User: The target is CD94, a receptor subunit of natural killer cells. Where does this 86-residue minibinder meet it?

Target sequence: MKKRRKLLPVSDCCSCQEKWIGYQCNCYFISDERKTWEESSQLCASHNSSLLQLQNSDELVFMNTNPKFYWMGLSSAKECAAWLWEDGSALSQNLLPLLPTPSPGYCIAYSPRKVTTSELCGIKNHYMCKQRPI

Starting binder: GSFKEEELEELEKELRKIAEEVAKKYGVKIVPPPEAEEYPAIRIDDDSALQWGVKAKSREVFDEFHKELREKFQERIKEFRKRVSQ

Predicted structure:
Amino acid sequence: MKKRRKLLPVSDCCSCQEKWIGYQCNCYFISDERKTWEESSQLCASHNSSLLQLQNSDELVFMNTNPKFYWMGLSSAKECAAWLWEDGSALSQNLLPLLPTPSPGYCIAYSPRKVTTSELCGIKNHYMCKQRPI
Amino acid sequence: GSFKEEELEELEKELRKIAEEVAKKYGVKIVPPPEAEEYPAIRIDDDSALQWGVKAKSREVFDEFHKELREKFQERIKEFRKRVSQ
């Protein structure tokens, strides 16, 4: 059953699961635990979601008081110098202008304060899942 | 864990010295954003990263610079955490 948001009378938006944060018809999960990038991806998938994929550079500004870095759904492609989203699409040129150069075995951690770092995908880090309306 | 603000200020000074030394070793220039070609960012704790604008002669030079910078930062951060926890 959808959870109604009393202060946001926006039609067509689903409510979010308990402990997920709803904003502009998206639901976000912010982990308390640290996992590798692959483990994080699988955990998001188990909740019918995926690691954060930004639609625009201002998407997470509503939580910009949070300085933490979270795994997002970008990883370095195996066969070329490119960052790819989990769905295989390429990163749009101006979405993350200060993104580090891609290197094999690296994944991206993102802060709501618009800072990115590249880290070995095998380190354990907090992660963020995003679920869009169906 | 996250360092306290006063600890971050002290650690940043140490890390900047390391960045300058490693940059000099590889012939990498630390430059302001209009001139920068690469923007390495290195995490120091859950809440903080340091980022610079740099120019390097090639991708290979930048990659070697970046690898050594990461290693030296991680080593110094580990040592610093031990110092402030005593």

Advisor: The site combines target strand residues, including Y106 and T117 to E119, with loop residues R34, P67 to F69, L98 to S103 and N125. The binder faces it with two strands, the loop between them and its second helix. All structures and binding effects here are computed, not measured.

User: The first step is R59Q. What does it do?

Advisor: Binder R59, in the second helix, lies against target T101 and hydrogen-bonds to the backbone of target P102. The edit is predicted to be damaging, so the starting design remains the running best. The variant cannot be placed reliably on the target. Glutamine is shorter and uncharged, and may not reach the same partners.

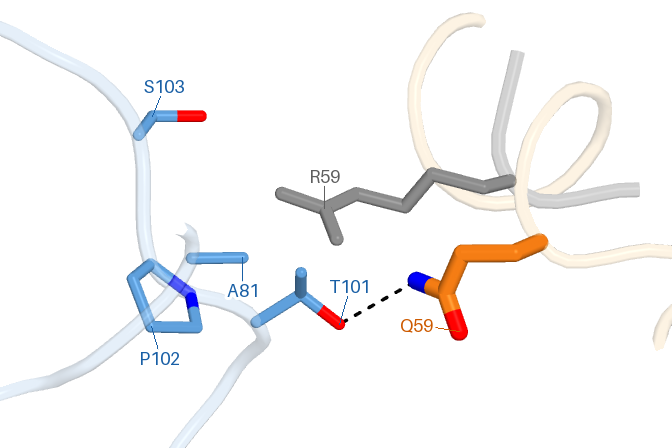
R59Q near target T101, P102 and S103, with the old side chain gray, the new one orange and target residues blue. Throughout, dashed lines are the polar contacts of just the one model drawn; a bond that most other predictions lack is treated as absent in the text.

User: What about R43Y?

Advisor: Binder R43, in the first strand, rests against target F69 and T117 and hydrogen-bonds to N125. Tyrosine is strongly disfavored by the calculation and is dropped. No dependable binding arrangement emerges. A rigid ring probably cannot copy the way arginine lays a flexible chain along a surface and presents a polar tip beyond it.

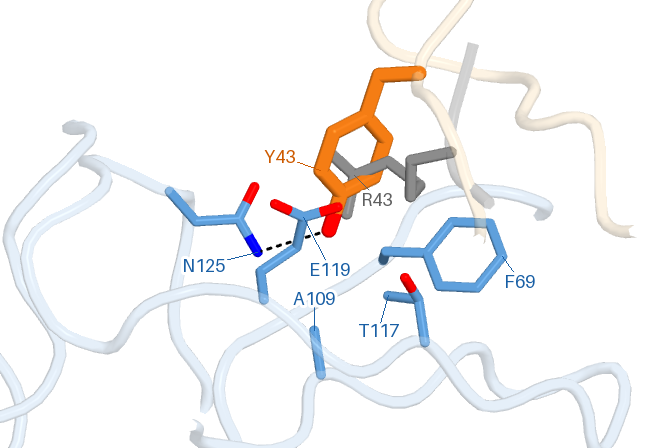
R43Y with target F69, T117 and N125.

User: And A49F/Q51L together?

Advisor: Both sit in the binder's second strand. A49 touches target F69, while Q51 lies against target L98 and hydrogen-bonds to its backbone. The variant is a much poorer predicted binder and is set aside, its placement uncertain. Phenylalanine may crowd F69, and leucine cannot make the side-chain hydrogen bond, but their effects cannot be separated.

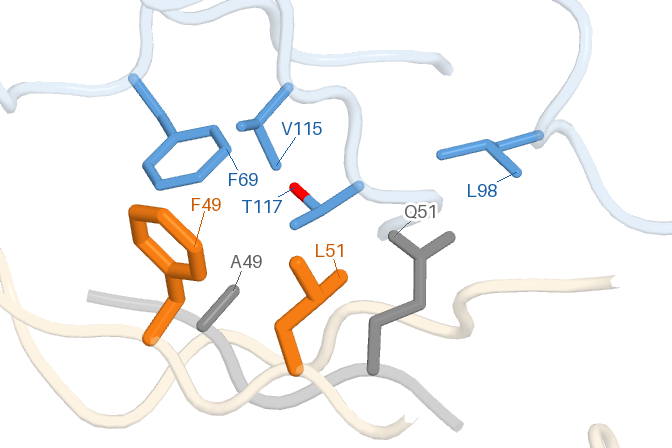
A49F/Q51L with target F69 and L98.

User: How does R43H fare?

Advisor: It replaces the binder arginine that spans target F69, T117 and N125. Histidine is computed to be highly unfavorable, so arginine stays. The model of the complex is unreliable. Histidine can form hydrogen bonds, but it is shorter and mostly neutral, so reach or charge may be lacking.

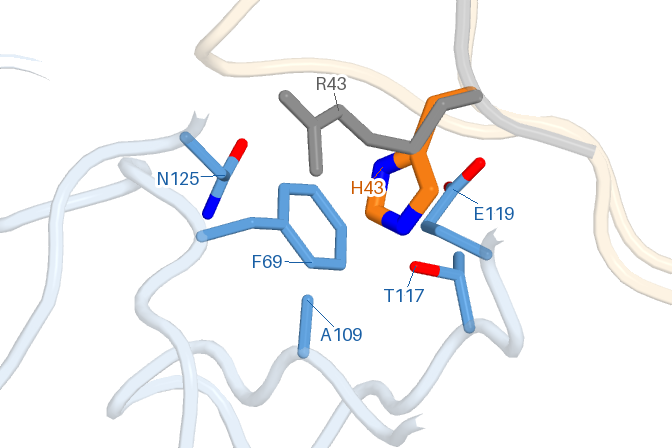
R43H laid onto the earlier design's pose, with target F69, T117 and N125.

User: What happens with L11I/P32K?

Advisor: Binder L11 is in the first helix and P32 is in a loop, and neither keeps contact with the target. The pair is predicted to be advantageous and joins the running best. The new residues also stay off the target, while the hydrogen bonds from binder Q51 and R59 to the target backbone disappear. The contacts do not explain the gain, and neither edit can be credited alone.

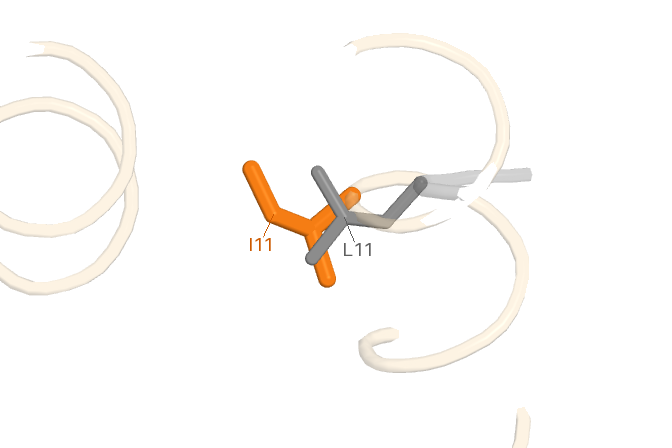
L11I, with no target residue close enough to draw.

User: On that new design, what does R43A do?

Advisor: Binder R43 still leans on target F69 and T117 and bonds to N125. Alanine makes a far poorer predicted binder and is not kept. The complex has no trustworthy arrangement. A methyl group is unlikely to clash, so the loss of arginine's own interactions is the likelier cause.

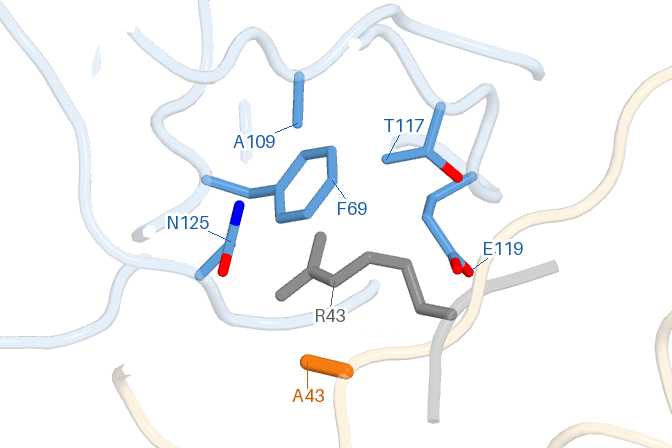
R43A with target F69, T117 and N125.

User: And R43E?

Advisor: This puts a negative charge where binder arginine meets target F69, T117 and N125. It is predicted to be severely damaging, and the running best stands. Where the variant would sit is unclear. Nearby target E119 could repel glutamate, but neutral replacements also fare badly, so missing arginine is probably the shared problem.

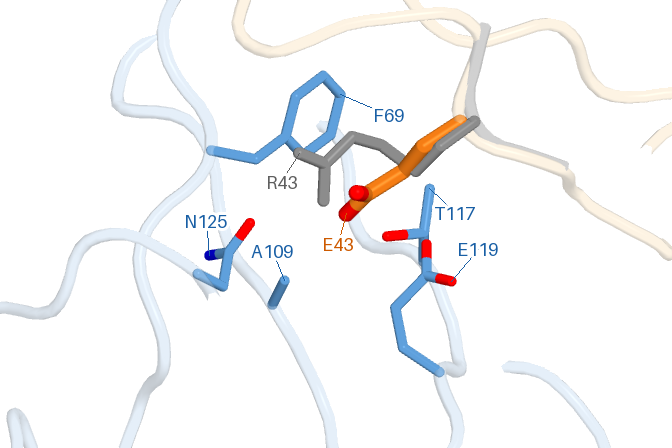
R43E laid onto the earlier design's pose, with target F69, T117, E119 and N125.

User: What is the effect of S48A?

Advisor: Binder S48, in the second strand, only grazes target F69. The edit is disfavored by the calculation and is left out. Alanine grazes F69 too, so target contacts offer no explanation. The serine hydroxyl may help shape the binder where the loop enters the strand.

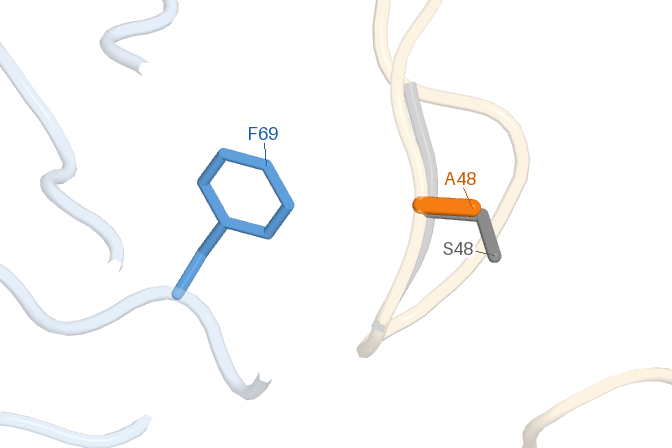
S48A with target F69.

User: What about the larger S48M?

Advisor: It replaces the same binder serine at the fringe of target F69. Methionine is computed to be unfavorable, so serine stays. Despite its length, it makes only glancing contact with F69. With a small and a large nonpolar replacement both losing ground, a small polar residue may suit this spot.

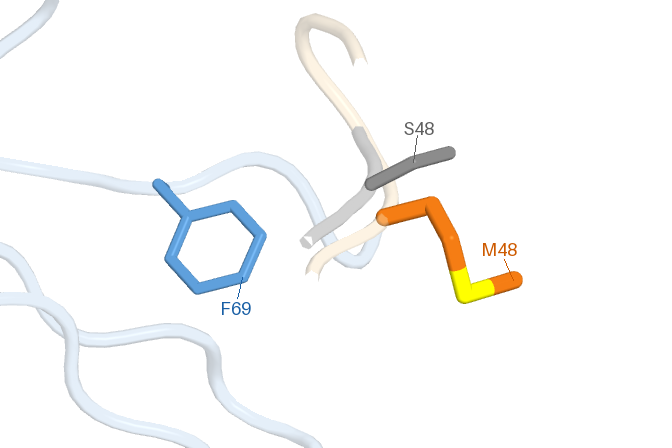
S48M with target F69.

User: How does P34E/A36G turn out?

Advisor: These binder residues lie in the loop before the first strand, without lasting target contact. The pair is predicted to be tolerated, with essentially no change, and is not carried forward. Neither new residue engages the target, which may be why the added charge and flexibility matter little.

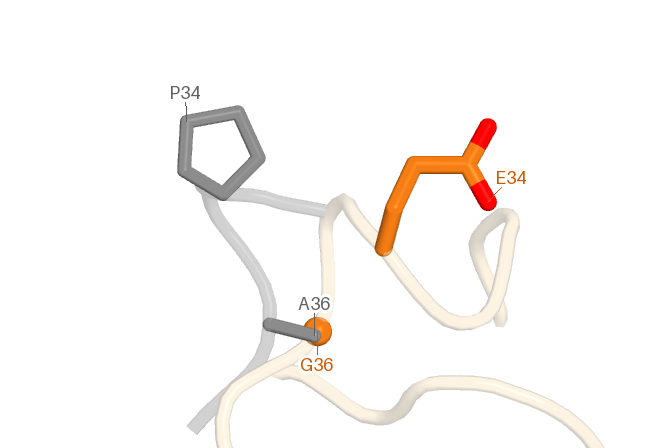
P34E/A36G, with the old binder laid onto the new pose and no target residue close enough to draw.

User: What does R43S give?

Advisor: It exchanges the binder's long link to target F69, T117 and N125 for a short polar side chain. The change is heavily disfavored by the calculation and is discarded. No reliable docking results. Serine can hydrogen-bond, but probably neither reaches N125 nor covers the surface on the way.

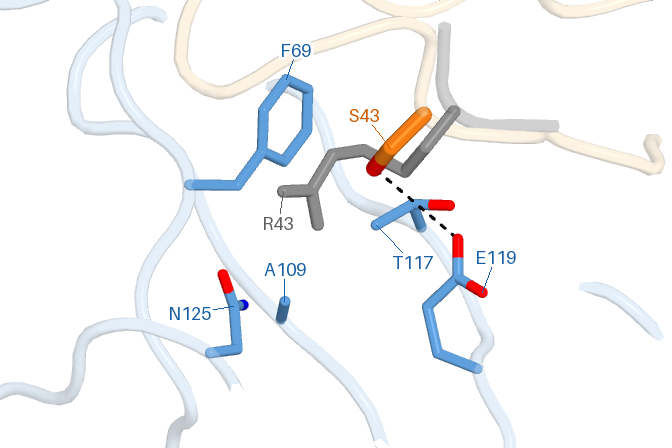
R43S with target F69, T117 and N125.

User: And S48V/R70M?

Advisor: Binder S48 skims target F69. Binder R70, in the second helix, rests on target Y106 in the running best; in the starting design it hydrogen-bonds to S118 and forms a salt bridge with E119. The variant is a poorer predicted binder and is not adopted. Its position on the target is uncertain. Valine removes the serine hydroxyl and methionine removes a charged tip, and either could be responsible.

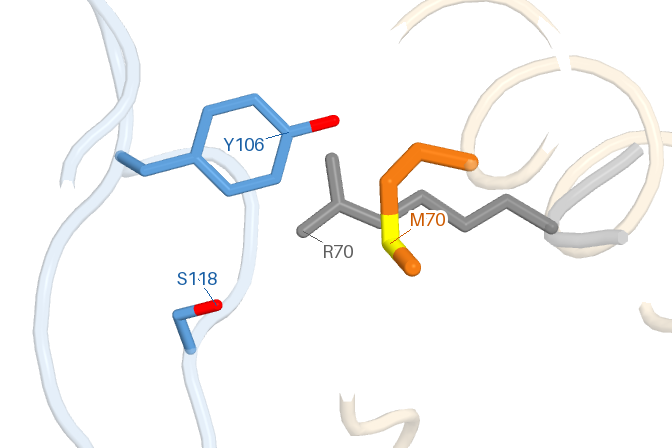
R70M with target Y106 and S118.

User: What happens with Q51F alone?

Advisor: In the running best, binder Q51 only brushes target L98. The edit is predicted to be very damaging, so glutamine remains. The variant finds no convincing placement. So light a contact hardly explains the drop, though a bulky nonpolar ring may fit poorly beside the target loop.

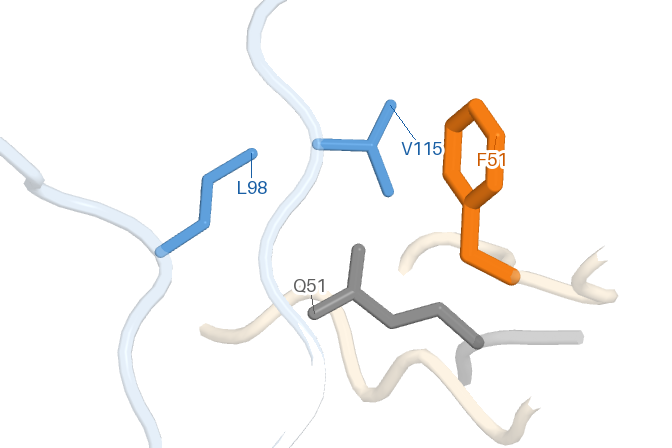
Q51F with target L98 and V115.

User: What about P40V?

Advisor: Binder P40 is in the first strand and has no persistent target contact. Valine is computed to be highly favorable and enters the running best. It stays off the target too, but its neighbors gain: binder P33 settles against target L98, E38 against T101, and Y39 forms a backbone-to-backbone hydrogen bond with T101. Binder R59 loses its packing with T101. Proline lacks a backbone NH and disrupts strands, whereas valine suits them, so a more regular strand is the likely reason.

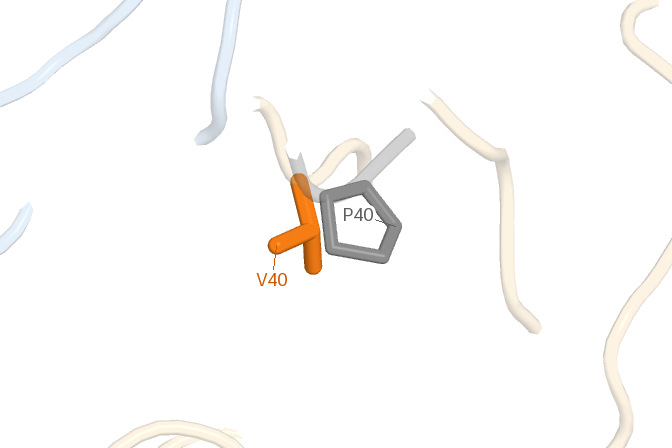
P40V, with no target residue close enough to draw.

User: From there, how does E38D/F62Y do?

Advisor: Binder E38, in the first strand, touches and hydrogen-bonds to target T101, which F62 in the second helix also contacts. The pair is strongly disfavored by the calculation and is dropped. D38 no longer holds the target, and Y62 merely skims P100. Binder P33 loses L98, while backbone hydrogen bonds from Y39 to T101 and from A41 to S118 vanish. Aspartate may be too short, or tyrosine's hydroxyl may not fit; this step cannot distinguish them.

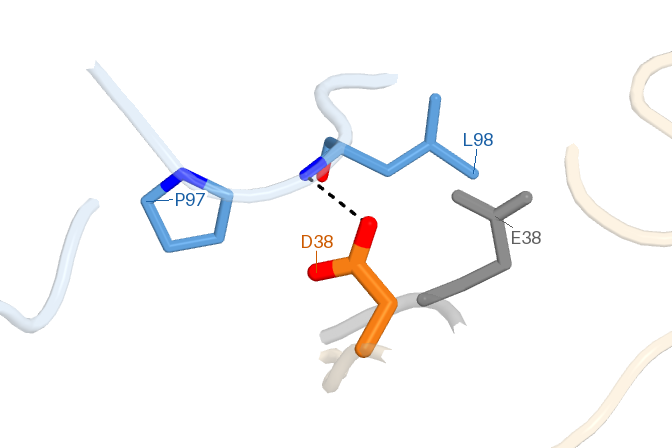
E38D, with the old binder laid onto the new pose, near target P97 and L98.

User: What is the outcome of F73V?

Advisor: Binder F73 lies in the second helix and makes no sustained target contact. The variant is a better predicted binder and becomes the running best. Valine makes none either, and the backbone hydrogen bond between binder A41 and target S118 is lost. Packing within the binder may shift, but the interface contacts do not account for the improvement.

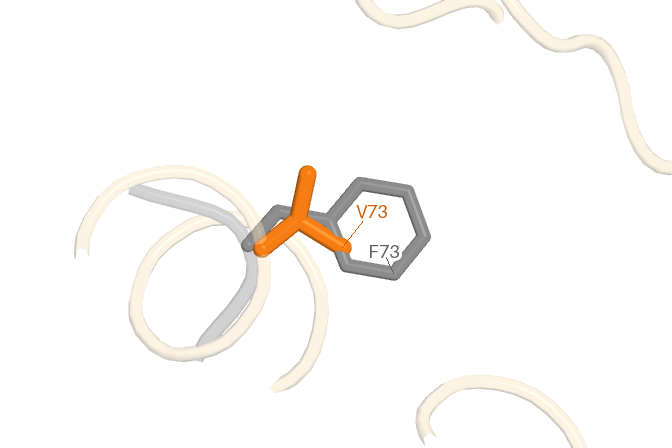
F73V, with no target residue close enough to draw.

User: And R43F on this design?

Advisor: Binder R43 still contacts target F69 and T117 and bonds to N125. Phenylalanine is predicted to be highly damaging and is not retained. The modelled placement is unreliable. A ring could in principle stack with F69, but it offers N125 no hydrogen bond and, like the other replacements, lacks arginine's long, positively charged side chain.

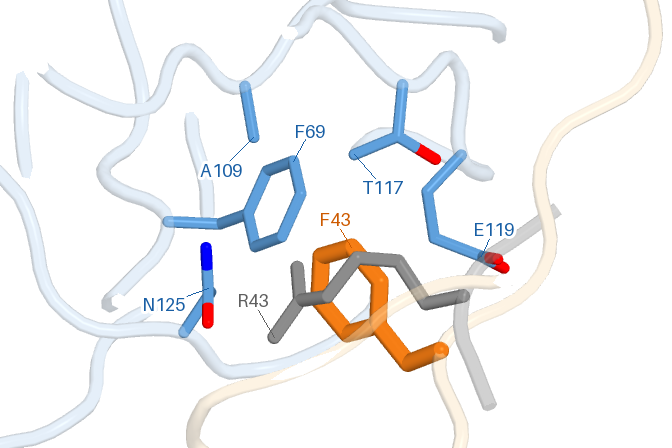
R43F with target F69, T117 and N125.

User: What does A41V do?

Advisor: Binder A41, in the first strand, sits against target T117. The edit is computed to be very unfavorable, so alanine stays. Valine still touches T117, but binder P33 loses target L98 and Y39 loses its backbone hydrogen bonds to T101. The branched side chain probably pushes the strand away from the target loop.

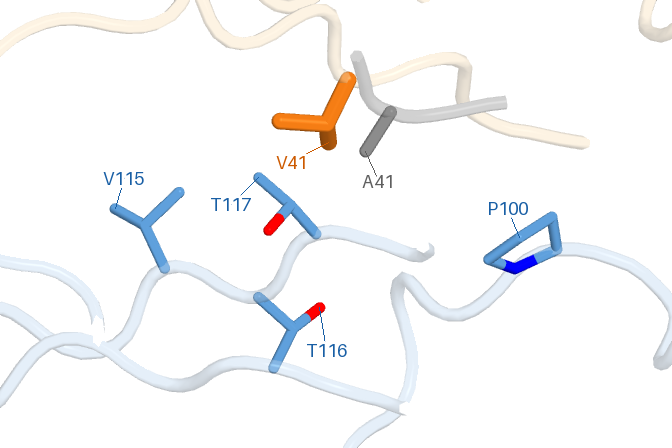
A41V with target P100, V115, T116 and T117.

User: Which design is best overall?

Advisor: The one carrying L11I/P32K/P40V/F73V. It is a far better predicted binder than the start, with a confidently modelled interface, although none of the edited residues holds a contact with the target.

Final binder: GSFKEEELEEIEKELRKIAEEVAKKYGVKIVKPPEAEEYVAIRIDDDSALQWGVKAKSREVFDEFHKELREKVQERIKEFRKRVSQ

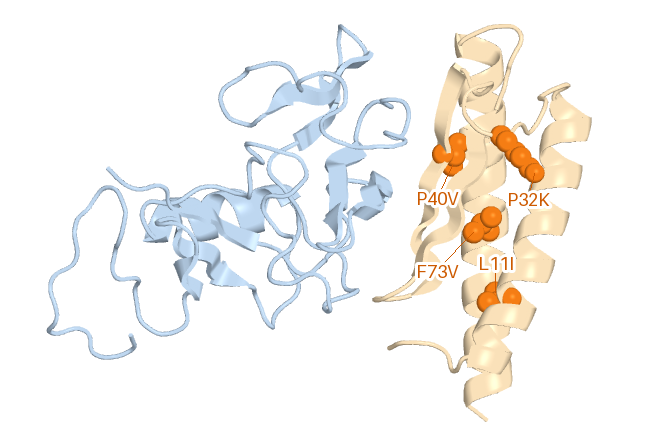
The whole final complex, with the target pale blue, the binder pale orange and side chains that differ from the start as orange spheres.

User: So what does this target want from a binder?

Advisor: The predictions favor arginine at binder position 43, lying across target F69 and T117 and bonding to N125. Aromatic, small, acidic and histidine replacements are all strongly disfavored. They also favor a small alanine at 41 against T117, and valine over proline at 40, which seems to help the Y39 backbone pair with target T101.

Along that target loop, the final model has binder P33 and Y39 against L98, E38 and F62 on T101, and R59 bonding to the P102 backbone. Binder H66 bonds to S103 and touches Y106, while R70 engages Y106, S118 and E119. At the other side, binder D46 forms a salt bridge with target R34, D47 rests on P67 and A49 on F69. Of these positions, only 59 is tested alone, and there arginine is favored over glutamine. The evidence for 38, 49, 62 and 70 comes from paired edits, and the rest are untested.

The predictions argue against shortening the long charged side chains, adding bulk at 41, or putting nonpolar residues in place of S48 and Q51. They favor keeping those interface residues and refining the binder structure that presents them.